Q: The target is S-adenosylhomocysteine hydrolase from Streptosporangium, possibly just one domain: MSDGHRRAQTAIQAILRLTNLLMTGKRVAVIGHEPELAARLRAMGAQTLVADPAAALDGHRVMSEDEAVAIADLVVGATEAHLPFLRDGAIVVRAEPSEMSRKPDLYEAPGLFAGMAGVRVRDGVTGYRLGPGREVFVLDLAC
The starting binder is a nanobody: EVQLVESGGGVVQPGGSLRLSCVASRIIVSDHWMAWYRQTPGNQRDWLATISSSGRTAYADSVKGRFTVSRDNAKNTVYLQMNSLRPEDTALYYCRDVTGDYWGQGTLVTVSS

Here is the predicted structure of the unmutated complex.
Amino acid sequence: MSDGHRRAQTAIQAILRLTNLLMTGKRVAVIGHEPELAARLRAMGAQTLVADPAAALDGHRVMSEDEAVAIADLVVGATEAHLPFLRDGAIVVRAEPSEMSRKPDLYEAPGLFAGMAGVRVRDGVTGYRLGPGREVFVLDLAC
Amino acid sequence: EVQLVESGGGVVQPGGSLRLSCVASRIIVSDHWMAWYRQTPGNQRDWLATISSSGRTAYADSVKGRFTVSRDNAKNTVYLQMNSLRPEDTALYYCRDVTGDYWGQGTLVTVSS
């Protein structure tokens, strides 16, 4: 099985298991090159937001990554660096730790932000308070 | 193929300043989300600052008001200005291309009296 199909299956399973989110009409930002995931999310009824202009041929909404992150209800492929820019209530599936290929000693289970602790809101879901009135929810893919 | 080369690290006394540079090749930094991290031995990497492709910036609470991320598009370079340095800022500092998922090799900053 290709890695793209595996990653798409893993992300979808986590979303369905850990949330009550109905995809119909939800804005879902897909960060990085994940055409299999974007296609499946769109087939589930999501408005998929992607930065690659060629993705318009597959029916995705094309916009800059900045705009996609700012308006999304769900972001897949986010890193710590994206999180301060998310809107209140956003749900996040983190990027796989692909930096391992360049820096193997930098394996992580890093905290989401330096000096910030998440609060377990239920099994597999951690909330991070980014400021007054702004909280985001990070899904654990392994649950 | 993409290379990110950090420089500007060194030894400085508490209260001092340093400016780190991250020169990129094979990408255009203004088209990418660029970030700075740091790491001490035995600990996870800590996110410090991000500059988005549109130029928006964000900072970790531990460095707000002391560190500033910026870029110079003509030089294809991202900077981290570090002021009011403290001994706990001693670390290996990394530049990251968040969009392309590339890391530099790091530049060492030591703050000691």
Where do they meet?

A: Mainly on the target's helical residues Glu65, Asp66, Val69 and Glu80 to Phe85, a mix of acidic and hydrophobic side chains. Numbering runs sequentially along each chain, without an antibody scheme. All structures and outcomes here are computed predictions, not assay results.

Q: The first step is Ser53Arg with Ala58Ile. Is it affinity-enhancing, affinity-reducing or neutral?

A: Strongly affinity-reducing, as predicted against the starting design, which remains the working design. In CDR2, Ser53 hydrogen-bonds to the target's Asp66, and Ala58 rests against its Pro84 and Phe85. The variant finds no reliable pose. Either larger side chain could crowd the interface.

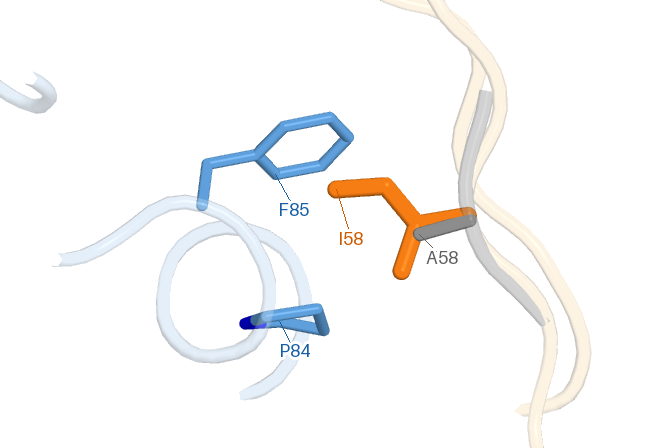
Ala58Ile laid onto the earlier pose by the target's Pro84 and Phe85, with the old side chain gray, the new one orange and target residues blue. In every panel, a dashed line is a polar contact in that particular model; some don't hold up in repeat predictions, and the text doesn't count them.

Q: How does Trp33Phe with Asp101Asn fare against the working design?

A: It fares better in the prediction, and both edits are kept. In CDR1, Phe33 gives up tryptophan's hydrogen bond to the target's Asp66 and its Val69 contact, but still packs against Glu65, Asp66, His82 and Phe85. In CDR3, Asp101 bonded to the target's Ser98 but lay near its Glu99; Asn101 makes no steady contact. Removing that repulsion may help, though the edits share the credit. The binder's Arg96 also gains a salt bridge to the target's Glu80, and Ser52 now meets Phe85.

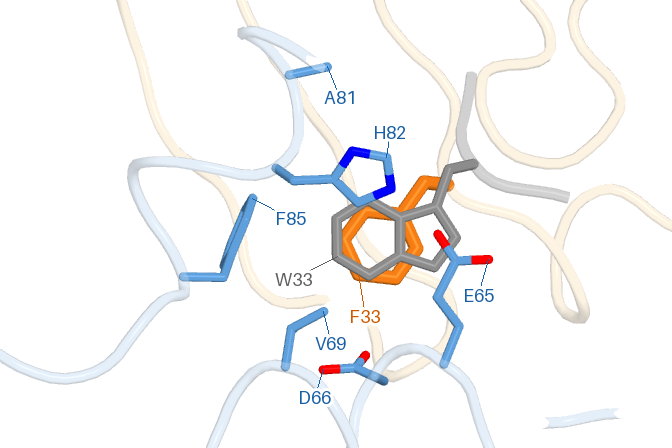
Trp33Phe with the target's Glu65, Asp66, Val69, Ala81, His82 and Phe85.

Q: Does Ser54Ala improve or worsen binding?

A: It worsens predicted binding greatly and is dropped. Ser54 in CDR2 holds the target's Asp66 through both backbone and side chain. With alanine no dependable pose emerges, suggesting that a hydrogen-bonding side chain matters here.

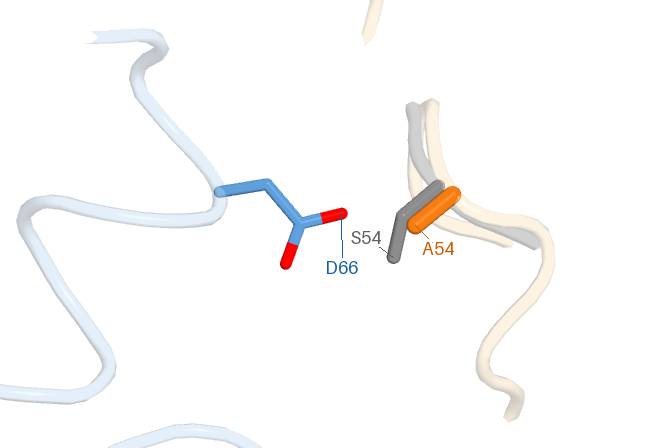
Ser54Ala laid onto the earlier pose beside the target's Asp66.

Q: Is the interaction likely to be reinforced by Thr57Leu with Val98Ala?

A: Yes, the model has it reinforced, and both carry forward. CDR2 position 57 only grazes the target's Phe85 either way. In CDR3, Val98 pressed against the target's Ala81, whereas Ala98 lightly brushes Ile31, Thr79, Ala81 and His82. The binder's Arg96 now packs against the target's Thr79, and its Thr99 against Glu65. A smaller residue may let the loop settle closer, but neither edit is isolated.

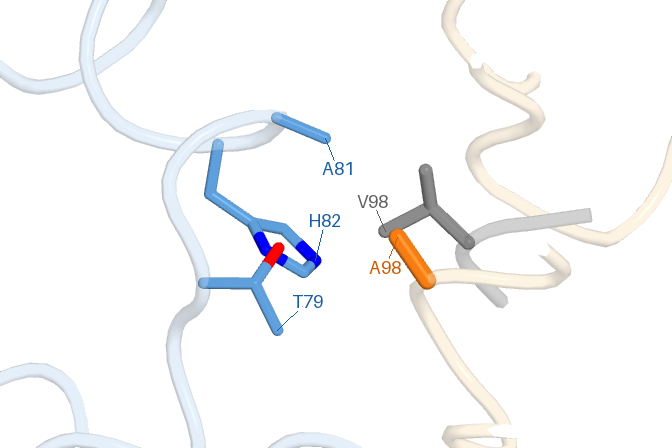
Val98Ala with the target's Thr79, Ala81 and His82.

Q: Were the binder to carry Asp31Ser, how would it fare?

A: Better than the working design, by prediction, so it is kept. This CDR1 position has no steady target contact before or after, so contacts don't explain the gain. Shedding negative charge when facing an acidic site is one possibility.

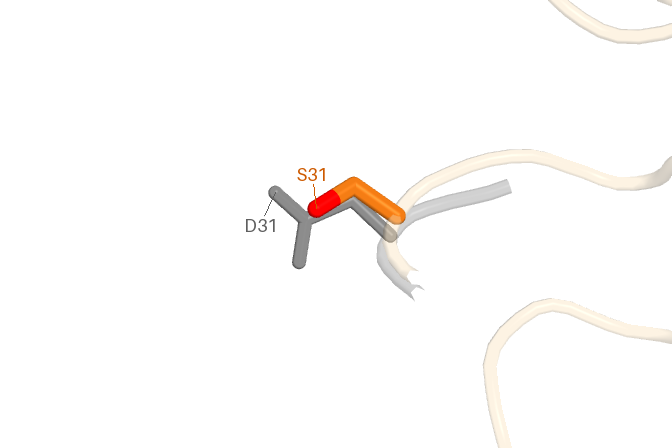
Asp31Ser, with no target residue near enough to draw.

Q: Is Arg56Ser with Thr99Asn harmful or helpful to the complex?

A: Harmful in the model, and neither is kept. In CDR2, Ser56 retains the contact with the target's Phe85 but loses the salt bridge Arg56 makes to Asp66 in the working design. In CDR3, Asn99 preserves threonine's bond to the target's Glu65, adds one to His82 and touches Ile31. However, the binder's Ala98 loses the packing it has by now on the target's Thr79. This step alone cannot apportion the blame.

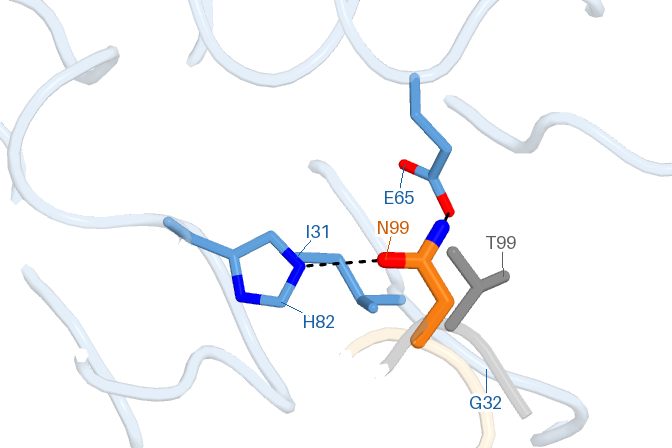
Thr99Asn with the target's Ile31, Gly32, Glu65 and His82.

Q: How would you classify Phe33Gly with Leu57Phe?

A: As strongly affinity-reducing in the prediction, so it is discarded. No convincing pose appears. In the working design, Phe33 spans the target's Glu65, Asp66, Val69, His82 and Phe85, while Leu57 hardly reaches Phe85. Losing the central ring is the likelier cause, though the edits come together.

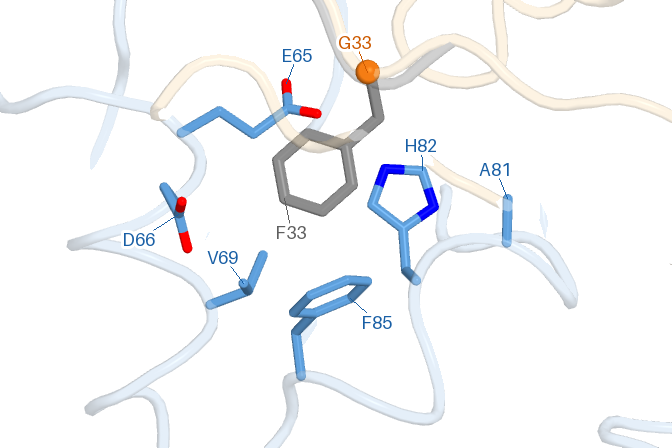
Phe33Gly laid onto the earlier pose, with the target's Glu65, Asp66, Val69, Ala81, His82 and Phe85.

Q: How does Ser54Tyr with Arg96Lys compare?

A: About equally in the model, and the working design stands. Tyr54 keeps the backbone bond to the target's Asp66, packs along Ser64, Asp66 and Glu67, and hydrogen-bonds to Ser64 and Glu67. Lys96 loses the salt bridge to the target's Glu80 and only skims Thr79, which the binder's Ala98 also releases. Gains and losses may cancel. Unlike alanine, tyrosine still offers a hydroxyl at position 54.

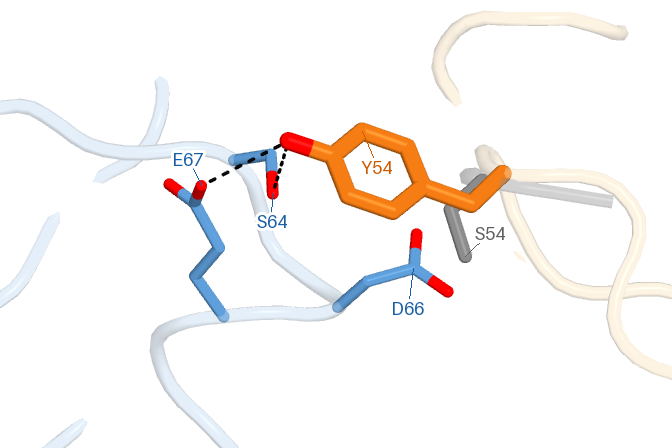
Ser54Tyr with the target's Ser64, Asp66 and Glu67.

Q: Does Arg56Asn improve binding or worsen it?

A: Neither; the prediction looks neutral, and Arg56 stays. Asparagine makes only glancing contact with the target's Asp66 and Phe85, so arginine's salt bridge and packing seem dispensable, perhaps because neighboring serines already hold Asp66.

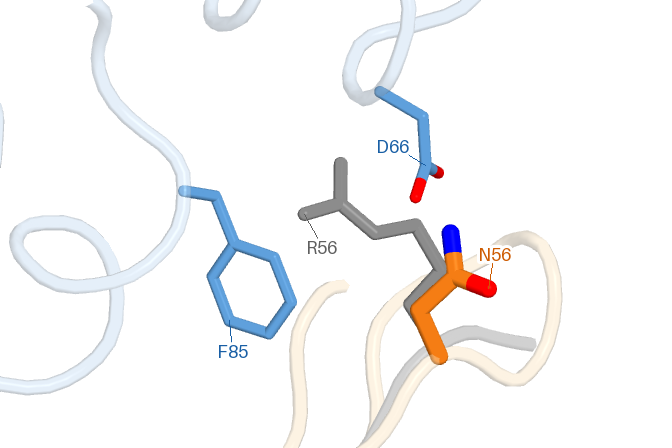
Arg56Asn with the target's Asp66 and Phe85.

Q: Would Ala35Met reinforce the interaction?

A: No, it is predicted to undermine it badly and is set aside. Ala35 in CDR1 just reaches the target's Ala81, and methionine yields no trustworthy pose. That light contact probably marks a space too tight for a long side chain.

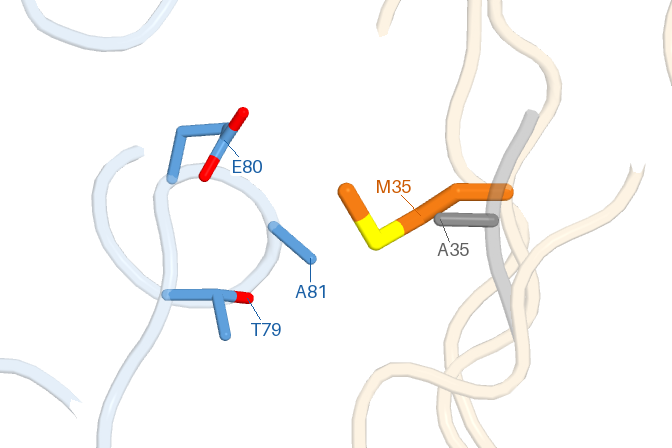
Ala35Met with the target's Thr79, Glu80 and Ala81.

Q: How would the binder fare carrying Ala35Gly with Arg96Asn?

A: Far worse, the model says, so both are dropped. No reliable pose is found. Glycine removes the methyl beside the target's Ala81, and asparagine lacks the charge and reach that Arg96 uses on Glu80 and Thr79. The lysine variant also lacked that salt bridge yet held level, so its loss may not be the whole explanation.

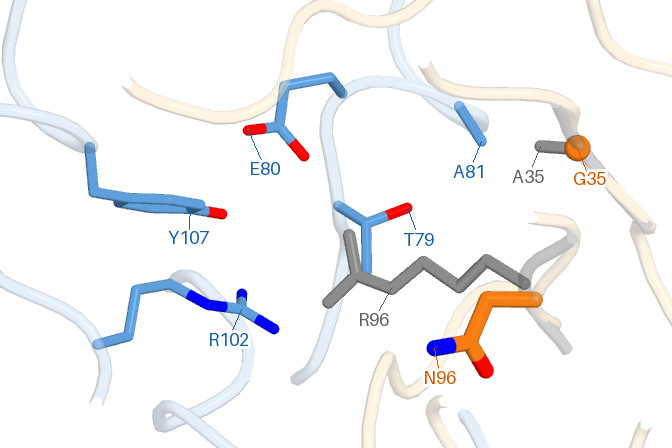
Arg96Asn and Ala35Gly laid onto the earlier pose, with the target's Thr79, Glu80, Ala81, Arg102 and Tyr107.

Q: Is Ser52Thr with Asn101Asp helpful or harmful?

A: Very harmful by prediction, and not adopted. The variant has no dependable pose. Ser52 in CDR2 bonds to the target's Asp66 while touching Phe85, where an extra methyl may not fit. Asn101, by now bonded to the backbone of the target's Glu96, reverts to an acid near acidic neighbors. The starting design docked with Asp101, so that reversion may not account for everything.

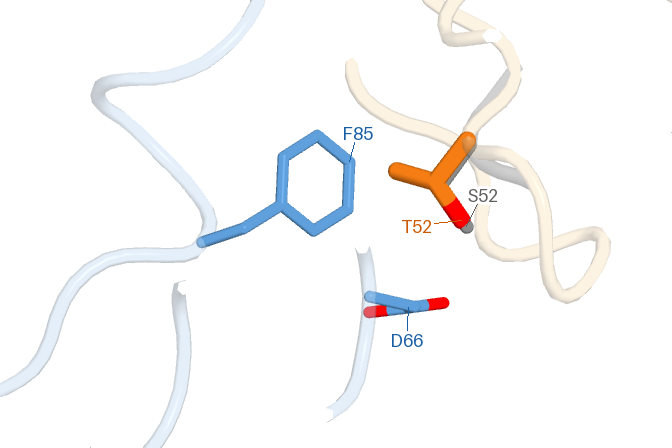
Ser52Thr laid onto the earlier pose, with the target's Asp66 and Phe85.

Q: Is Arg56Ser alone affinity-enhancing, affinity-reducing or neutral?

A: Neutral, as computed, leaving the working design unchanged. Ser56 keeps the contact with the target's Phe85 and forgoes the Asp66 salt bridge. This points to Thr99Asn, or the combination, as the earlier pair's problem, despite its added hydrogen bond.

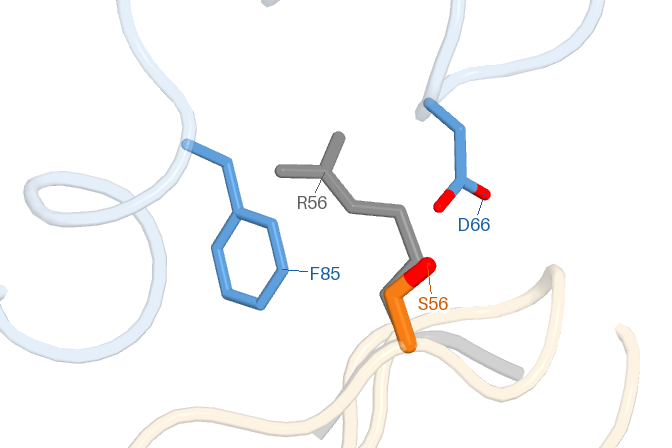
Arg56Ser with the target's Asp66 and Phe85.

Q: How does Ser53Ala with Ala58Met fare?

A: Much worse in the prediction, and neither carries forward. No convincing pose forms. Alanine cannot make the bond that Ser53 now makes to the backbone of the target's Asp66, and methionine adds bulk against Pro84 and Phe85. Either could be responsible.

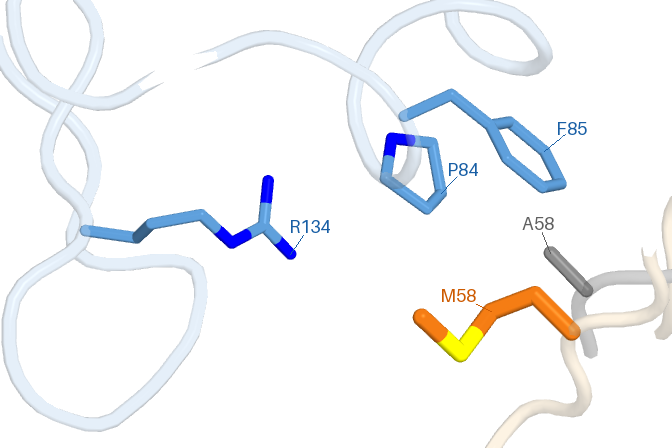
Ala58Met with the target's Pro84, Phe85 and Arg134.

Q: Does Ser53Lys improve or worsen binding?

A: It worsens modelled binding sharply, and Ser53 stays. Lysine forms a salt bridge with the target's Glu65 and bonds to Asp66 through its own backbone, but the pose shifts. The binder's Phe33 leaves Glu65 and Asp66 for Ala81, and its framework Tyr37 stops packing against the target's Glu80. With the arginine and alanine variants, this suggests that position 53 needs to be both small and polar.

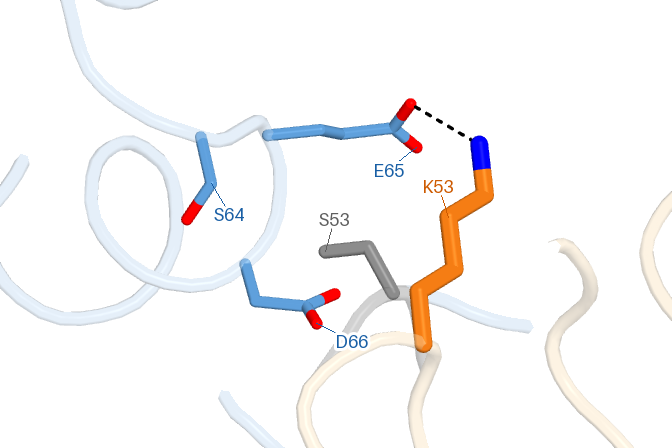
Ser53Lys with the target's Ser64, Glu65 and Asp66.

Q: Is Ala98Val with Thr99Ser likely to reinforce the interaction?

A: No, the prediction has it heavily undermined, and both are discarded. Val98 contacts the target's Ala81 in place of Thr79, and Ser99 keeps the bond to Glu65 without threonine's packing. Other binder contacts vanish too: Thr50 packing on the target's Ala81, Arg96 on Thr79, and Asn101 bonding to Glu96. CDR3 seems to sit less snugly, though the edits aren't separated.

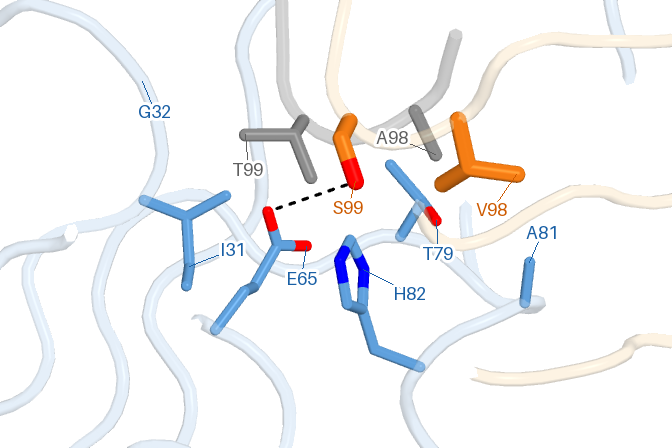
Ala98Val and Thr99Ser with the target's Ile31, Gly32, Glu65, Thr79, Ala81 and His82.

Q: Which design comes out best overall?

A: The one carrying Asp31Ser, Trp33Phe, Thr57Leu, Val98Ala and Asp101Asn, predicted to bind far better than the start, with a confidently modelled interface: EVQLVESGGGVVQPGGSLRLSCVASRIIVSSHFMAWYRQTPGNQRDWLATISSSGRLAYADSVKGRFTVSRDNAKNTVYLQMNSLRPEDTALYYCRDATGNYWGQGTLVTVSS

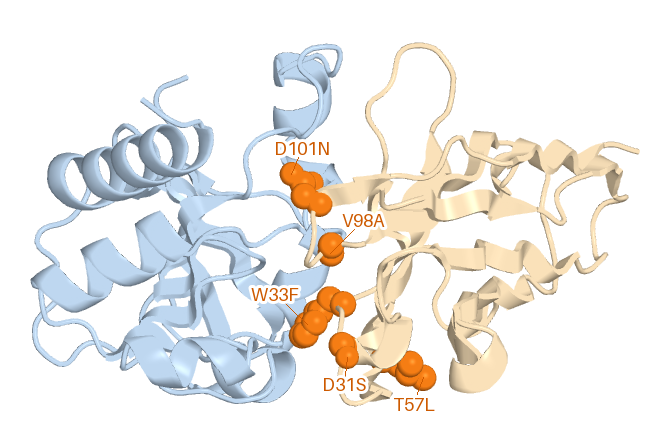
The whole final complex, target pale blue and binder pale orange, with side chains that differ from the start as orange spheres.

Q: What does this target want from a binder?

A: The predictions favor an aromatic ring at binder position 33, lying between the target's Glu65 and Phe85, and serines at 52, 53 and 54 around its Asp66. Tyrosine can pass at 54, at least alongside Lys96. They favor alanine at 35, 58 and 98, where space appears tight, Thr99 against the target's Glu65, Arg96 reaching its Glu80, and uncharged residues at 31 and 101. The binder's Tyr37, Trp47 and Thr50 support the stretch from Glu80 to Phe85 but are never varied, while position 56 tolerates smaller polar residues.

They disfavor bulk at 35, long cations at 53 and alanine at 54. Evidence against enlarging 52, 58 or 98, or stripping 33, comes only from paired edits. A new salt bridge or hydrogen bond appears to be a poor trade when it disturbs the surrounding packing.